Scientist: What holds this 72-residue minibinder against its target, a lipocalin-like domain-containing protein from Sordariales?

The target is: MVKSTDLIASLAGTYSLLNNTVTNLTTSAPLPSTWGTSPSGLLTYTRYGHMSAVMSATHPPWRPTDIRWPPKDSDPPTSWELVGRHSMSYAGPFALNASVANTEREGQLLHGPIVAASVPVMIGETQARNYAVVEEGDEVLLNVWLVSQGLRSEVWWKRIVKG

The starting binder is: SVALFRKDLSALLQKFPPENQEKMLDLLKDEGAAMYARAANKAMAALSIHGGKKSQEEIFQSVLAKVRKEIR

Predicted complex (target, then binder):
Amino acid sequence: MVKSTDLIASLAGTYSLLNNTVTNLTTSAPLPSTWGTSPSGLLTYTRYGHMSAVMSATHPPWRPTDIRWPPKDSDPPTSWELVGRHSMSYAGPFALNASVANTEREGQLLHGPIVAASVPVMIGETQARNYAVVEEGDEVLLNVWLVSQGLRSEVWWKRIVKG
Amino acid sequence: SVALFRKDLSALLQKFPPENQEKMLDLLKDEGAAMYARAANKAMAALSIHGGKKSQEEIFQSVLAKVRKEIR
């Protein structure tokens, strides 16, 4: 039996975003990702049970350069709409779902209760996410995925730092 | 369910020649949902790392070998 703390330690690390796919399971058709085909992002899981995720598109028409932080009243509203539509972030505790069989290679994570999020309705939620760890050559990939309402959403990550 | 993950795998396998698709599905014909899901993940990982760098045939054979090993 692998203890929960050992499994959390095995997942702990920093991961770079590879891709996000959404598939309609009735038709097998792909749906467009709001992050595009070459998204950028980082996912961090700490061995102490906290996570953060930042994801954004890299497609230049979705990444305006006519606005800066901090925002100004003179900023074009459409530029902020593009930023909001094509990026997403959240952070909070995470844990393994004790109701399923979890291993170093697959199982289910609980993200939450979410403390901070770019999309406000996420705050306070706990979201279940399936995980699968896949080795390919010298790389360790992580598929964080779920099936909901006939759609399979996958976010694929590559580990860049263990621990 | 098996039906769900078989559809997912079939869609992903369309990136490979039809004869290779049939080899993979035949290999998995008696397996449960978890094995179909693992096969799909192996295929996606291989395509993600090696796509555009190795031939489709090299990628497929690597995935097929890994699935065979896991079934044993």

Colleague: It lies mostly against the target's strands. In binder helix 3, R38 forms a salt bridge with target E106, N41 hydrogen-bonds to N143, and N41 and M44 rest against W156. Further along, binder A45 meets V134, I49 contacts E136, E139 and L141, and H50 hydrogen-bonds to E136, which also pairs with K66 from binder helix 4. In binder helix 1, L4 touches target L25, K7 hydrogen-bonds to the backbone of T26, and D8 pairs with R152. All structures and binding effects here are computed, with none tested experimentally.

Scientist: Each step changes the best binder so far, the parent. Does R38M/N41L leave binding intact?

Colleague: No, it is predicted to impair binding severely. Methionine cannot keep the salt bridge to target E106, and leucine cannot keep the hydrogen bond to N143. The variant has no reliable placement on the target, and either loss could be responsible.

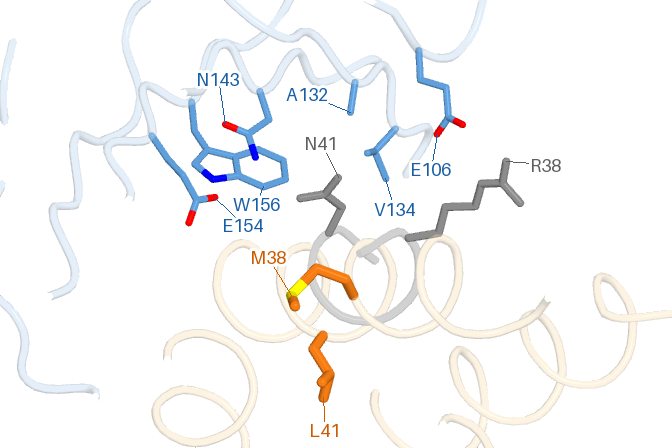
R38M/N41L overlaid on the parent's pose, with old side chains gray, new ones orange and target residues, including E106, N143 and W156, blue. Only one of the repeated predictions is pictured each time, with dashes for its possible hydrogen bonds; the discussion ignores those that don't recur across predictions.

Scientist: Could N41Y boost the binder's affinity?

Colleague: No, predicted affinity falls sharply. Asparagine offers a compact amide to target N143 while lying against W156. Tyrosine's hydroxyl sits at the end of a large ring, probably too far out to replace that bond, though the variant's pose is uncertain.

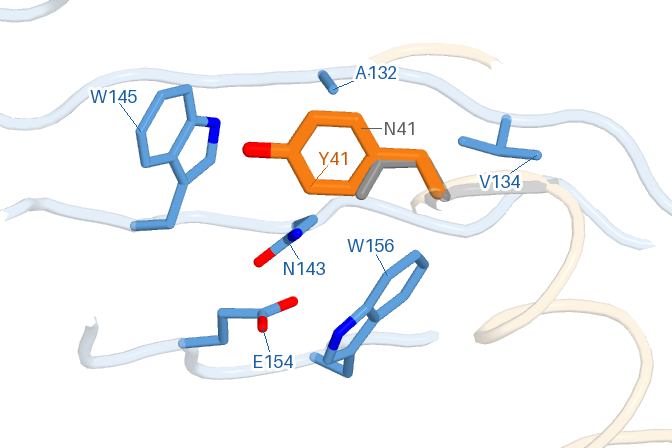
N41Y on the parent's pose, near target N143, W145 and W156.

Scientist: Does A45R/K66M make the binder less effective?

Colleague: Yes, it is expected to bind less well. A long, charged side chain replaces the methyl against target V134, while methionine removes the charge that pairs with E136. No clear bound arrangement emerges, and I cannot separate possible crowding from the lost salt bridge.

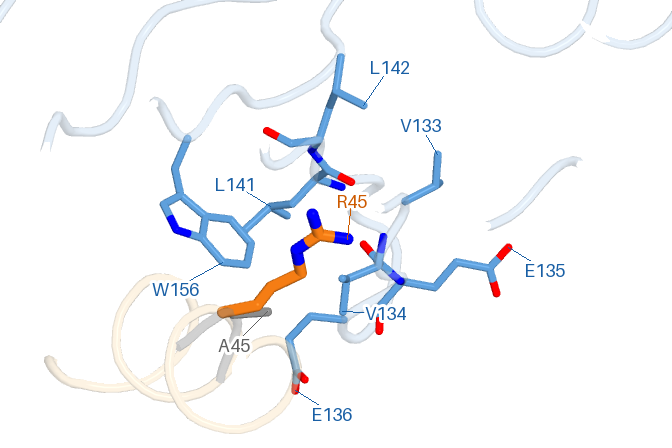
A45R on the parent's pose, near target V134, E136 and L141.

Scientist: What do you predict H50G/K66S does to target engagement?

Colleague: Much weaker engagement is expected, with no dependable pose. Both original residues hold target E136, one by a hydrogen bond and the other by a salt bridge, and both replacements are short and neutral. Glycine may also loosen helix 3.

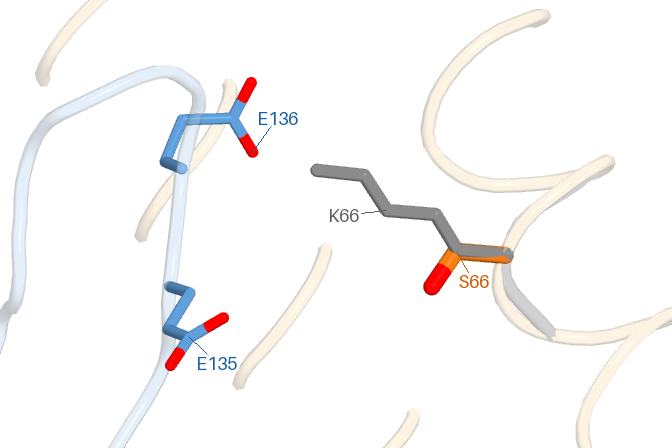
K66S overlaid on the parent, beside target E135 and E136.

Scientist: Can you tell me whether I49Y improves or worsens binding?

Colleague: It greatly worsens predicted binding. Isoleucine fits against target L141 and the glutamates E136 and E139. A longer, flat ring may suit that space poorly, but the variant cannot be placed well enough to show how.

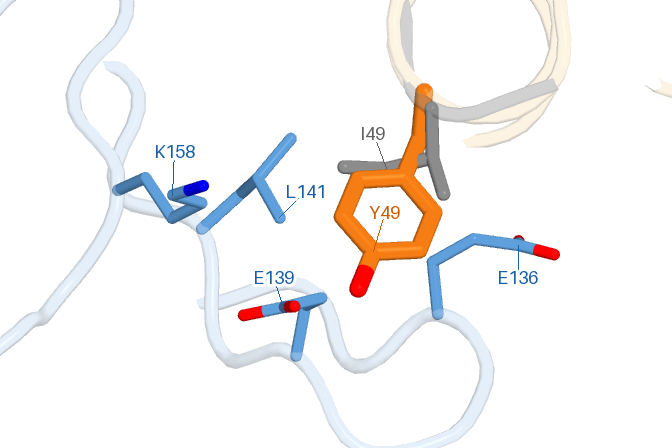
I49Y on the parent's pose, among target E136, E139 and L141.

Scientist: Does binding survive D8Y/I49N?

Colleague: It is predicted to suffer badly. Tyrosine removes the negative charge facing target R152, and asparagine puts a polar amide where isoleucine meets L141. Either could explain why the variant finds no convincing fit.

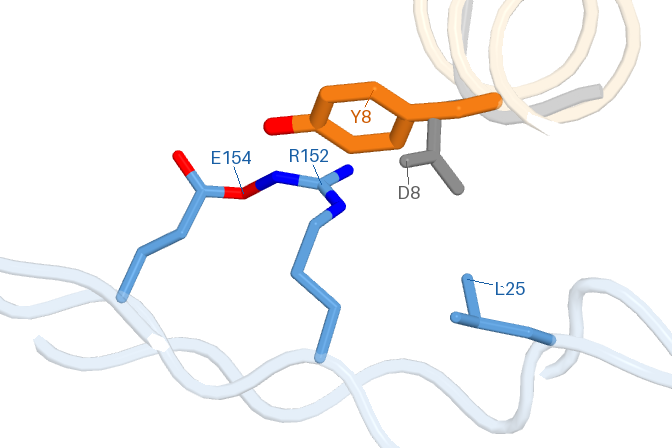
D8Y overlaid on the parent, near target L25, R152 and E154.

Scientist: Could D8E/A11I strengthen binding?

Colleague: Yes, modeled binding improves, and this becomes the parent. Glutamate, one carbon longer than aspartate, keeps the salt bridge to target R152. Binder A11 has no consistent contact, whereas the larger I11 reaches target S28. That added packing is a plausible benefit, but the credit belongs to the pair.

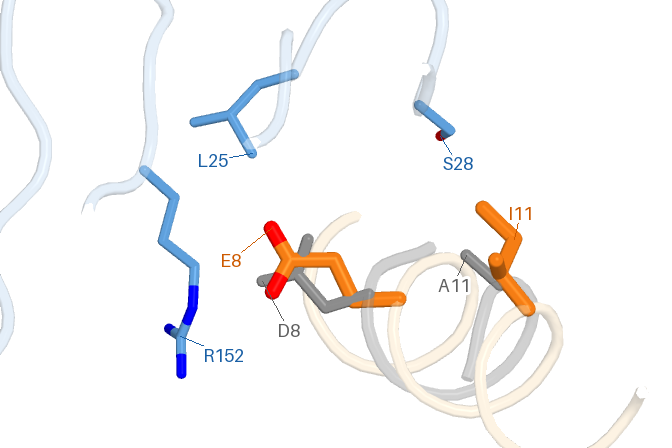
D8E/A11I with target L25, S28 and R152.

Scientist: Does K66R render this parent less effective?

Colleague: Yes, far less effective in the prediction. Lysine and arginine both form a salt bridge with target E136, so the contacts do not explain the drop. Preserving a charge does not guarantee a harmless substitution.

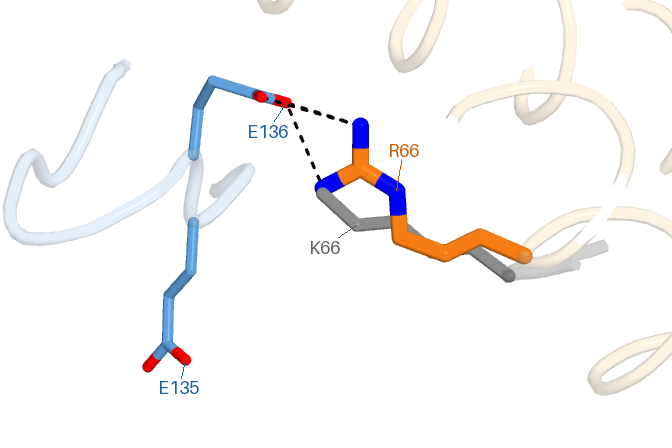
K66R beside target E135 and E136.

Scientist: What should N41G do to engagement?

Colleague: Computed engagement is much weaker, and the pose is unresolved. Glycine has no side chain to bond with target N143 or lean on W156, and it favors helices poorly. Since both shrinking and enlarging this residue hurt, crowding alone seems an insufficient explanation.

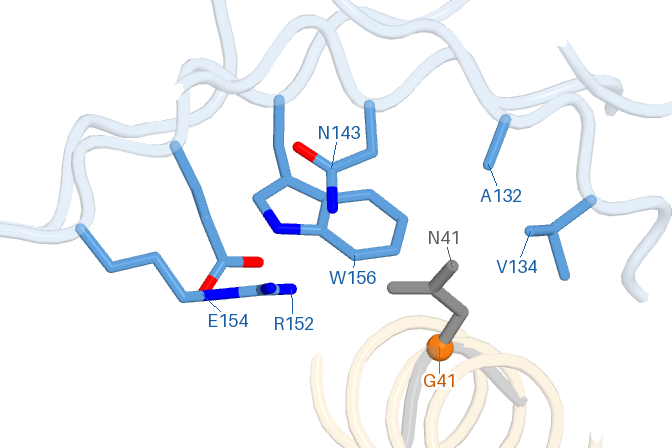
N41G on the parent's pose, near target V134, N143 and W156.

Scientist: Is A46Y better or worse for binding?

Colleague: Far worse, by prediction. Alanine only grazes target E136, yet the tyrosine variant has no trustworthy placement. I infer that a lightly contacting position can still lack room for a ring.

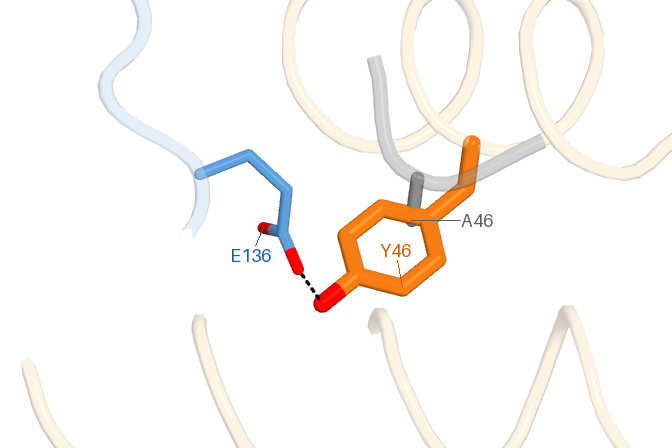
A46Y beside target E136.

Scientist: Does I49N alone leave binding intact?

Colleague: No, it is expected to impair binding greatly, even with binder E8 in place. The bound arrangement is uncertain, but asparagine probably cannot reproduce isoleucine's packing against target E136, E139 and L141. Together with I49Y, this suggests that both shape and nonpolar character matter.

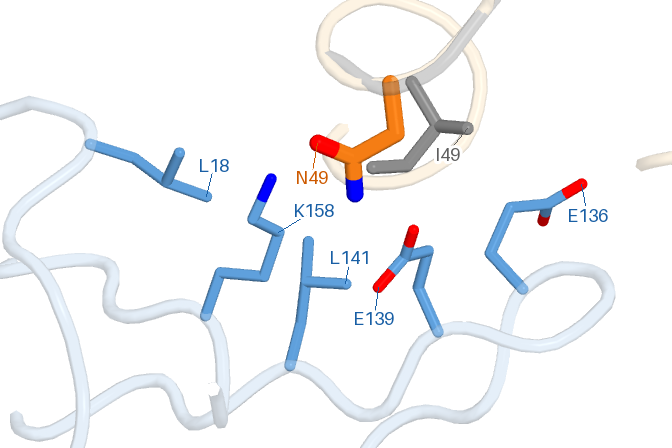
I49N overlaid on the parent, among target E136, E139 and L141.

Scientist: Might N41H raise affinity?

Colleague: No, modeled affinity drops steeply, with no settled pose. Histidine can donate and accept hydrogen bonds, but its ring is bulkier than an amide and presents them differently. The site by target N143 and W156 seems to need asparagine's particular geometry.

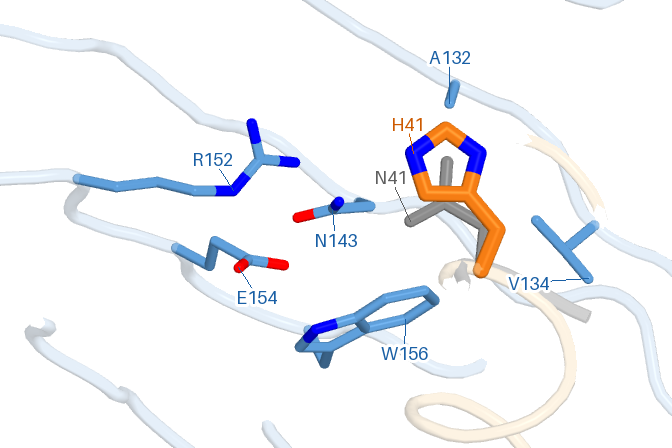
N41H with target N143, E154 and W156.

Scientist: Does A45Y make the binder less effective?

Colleague: Yes, predicted binding is much poorer. Alanine's methyl sits against target V134, whereas tyrosine leaves the binder without a clear placement. The simplest reading is that helix 3 passes too close for a large residue, which also fits A45R/K66M.

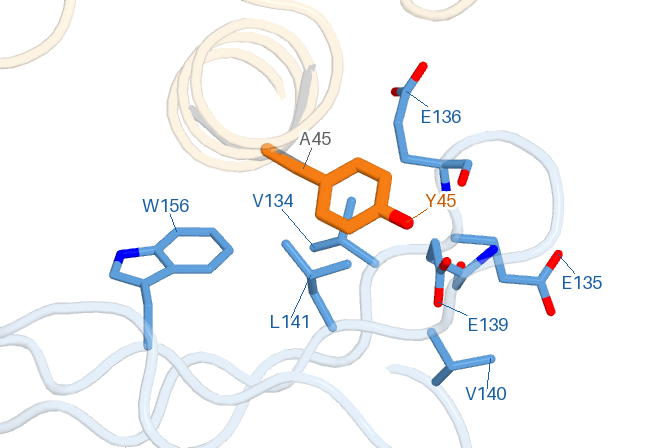
A45Y on the parent's pose, near target V134, L141 and W156.

Scientist: What consequence do you expect from A40Y?

Colleague: Stronger predicted engagement, so Y40 joins the parent. Alanine makes no lasting target contact here, while tyrosine lies against target E154 and hydrogen-bonds to it. The ring apparently spans a gap, supplying packing surface and carrying its hydroxyl to the carboxylate.

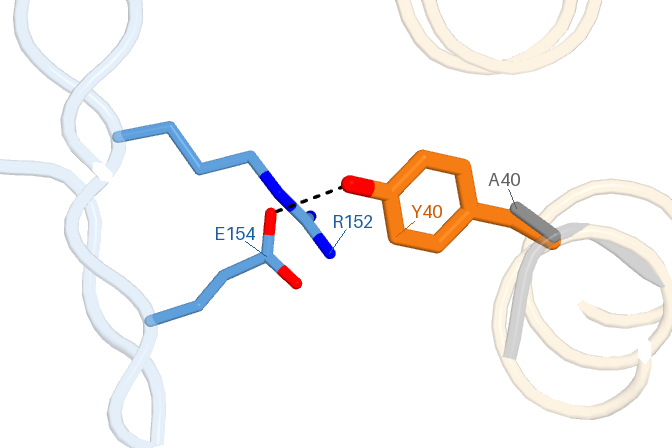
A40Y with target R152 and E154.

Scientist: Does S48I improve or worsen binding?

Colleague: It improves computed binding and is carried forward. Serine only brushes target L18 and L141, whereas isoleucine settles against W156, whose broad indole ring suits a nonpolar partner. Elsewhere, binder I11 gains contact with target T23 and L25, and binder Y40 gains a hydrogen bond to R152, so some benefit may come from how the whole binder sits.

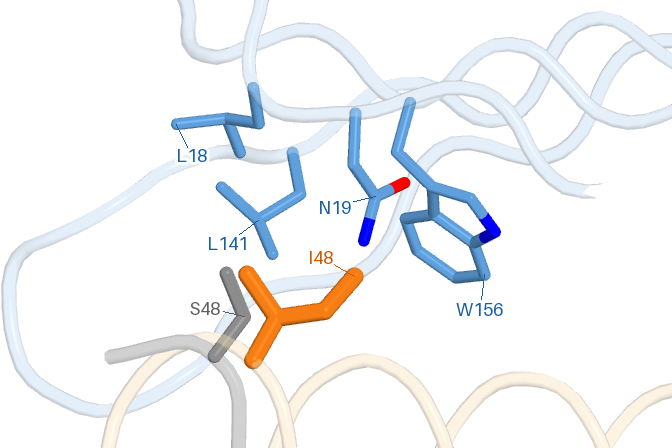
S48I among target L18, L141 and W156.

Scientist: Does K42R preserve binding?

Colleague: Yes, predicted binding is essentially untouched. Either residue puts a positive charge near target R105. Arginine adds a hydrogen bond to the backbone of target E135, but binder E70 loses its salt bridge to R105. Those changes may cancel, and the parent keeps K42.

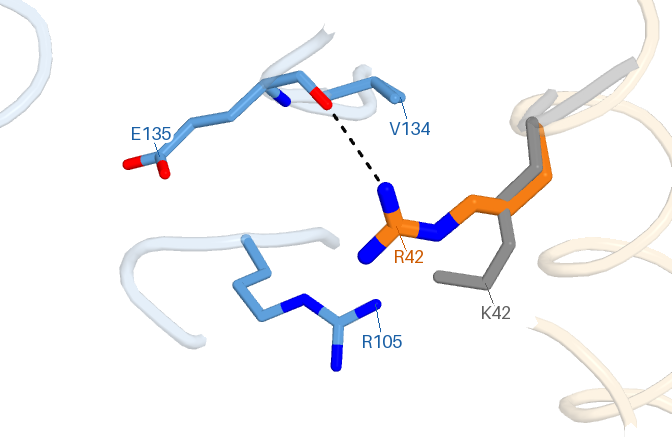
K42R with target R105, V134 and E135.

Scientist: Could Y40N boost affinity?

Colleague: No, a large reduction is predicted. Tyrosine packs against and hydrogen-bonds to both target R152 and E154, while asparagine scarcely reaches R152. Polarity without length appears insufficient. The bridge from binder E70 to target R105 also disappears, although binder R38 and K42 no longer sit near that like charge.

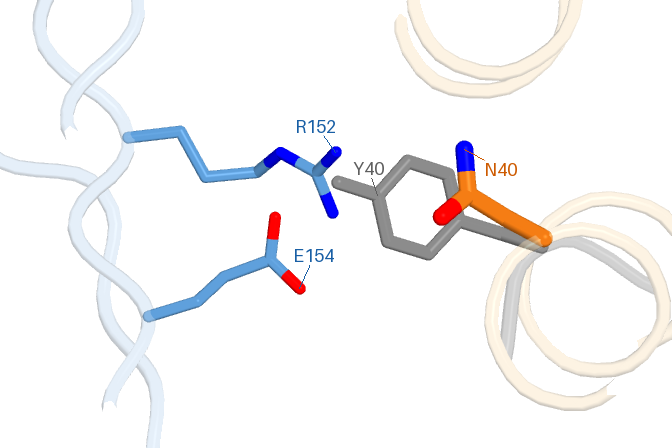
Y40N beside target R152 and E154.

Scientist: Does E8D/Y40K render the binder less effective?

Colleague: Yes, modeled binding is weaker. Binder D8 retains the contact with target L25 and the bridge to R152, but sits near negative E154. Binder K40 trades tyrosine's packing and hydrogen bonds for a bridge to E154, close to positive R152. Each attraction thus comes with a likely repulsion. Binder I48 gains contact with L141, yet the variant still loses, and neither substitution can be blamed alone.

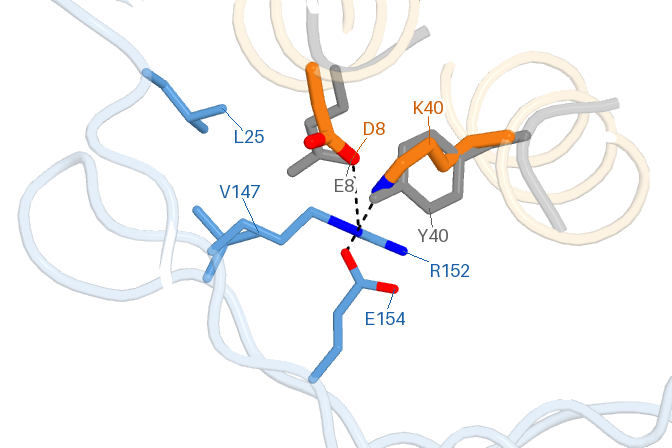
E8D/Y40K with target L25, R152 and E154.

Scientist: What do you predict for M44V?

Colleague: Engagement is expected to stay about level, so the parent keeps M44. Valine, like methionine, rests against target W156. Binder I48 gains contact with target L141, while binder I11 loses L25 and Y40 loses its hydrogen bond to R152. Either nonpolar shape seems acceptable.

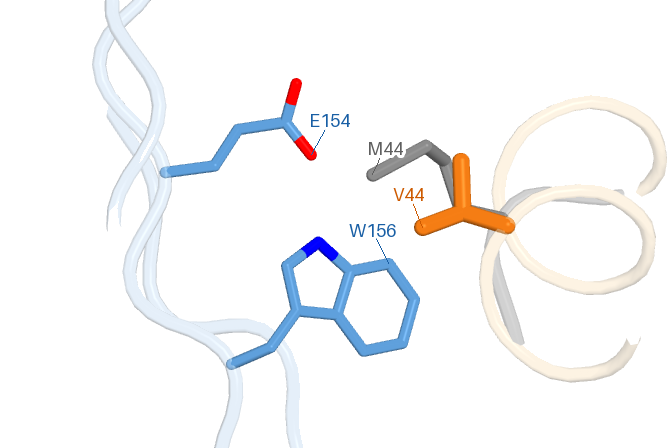
M44V beside target E154 and W156.

Scientist: Which design comes out best overall?

Colleague: The one carrying D8E/A11I/A40Y/S48I. Its predicted binding is far better than the starting design's, and its interface is modeled with confidence.

Its sequence is: SVALFRKELSILLQKFPPENQEKMLDLLKDEGAAMYARAYNKAMAALIIHGGKKSQEEIFQSVLAKVRKEIR

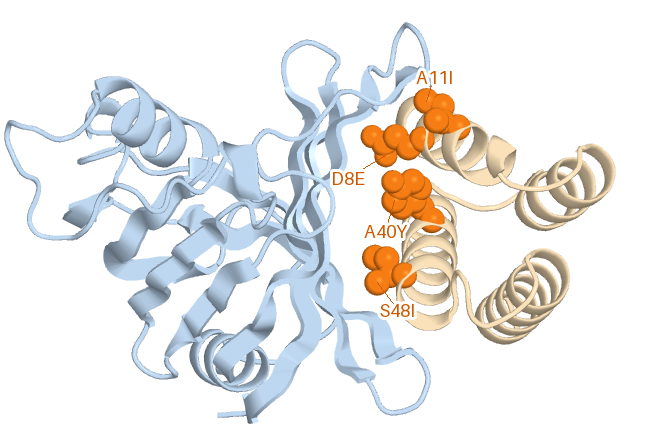
The whole final complex, with the target pale blue, the binder pale orange and the D8E/A11I/A40Y/S48I side chains as orange spheres.

Scientist: So what does this target want from a binder?

Colleague: The predictions favor a closely fitted helix 3. That means asparagine at binder position 41 for target N143, methionine or valine at 44 and isoleucine at 48 against W156, small alanines at 45 and 46, and isoleucine at 49 beside L141. Tyrosine at 40 has the reach to engage both target R152 and E154.

Around that core, they favor binder E8 together with I11, facing target R152 and the stretch from T23 to S28, and lysine specifically at 66 for target E136. Binder R38 and H50 keep their polar contacts with E106 and E136, though neither is varied alone.

They argue against bulky residues at 45 or 46, tyrosine or asparagine at 49, a short side chain at 40, arginine at 66, and every replacement tried at 41. New charges near target R152 and E154 also call for care, since attracting one can mean repelling the other.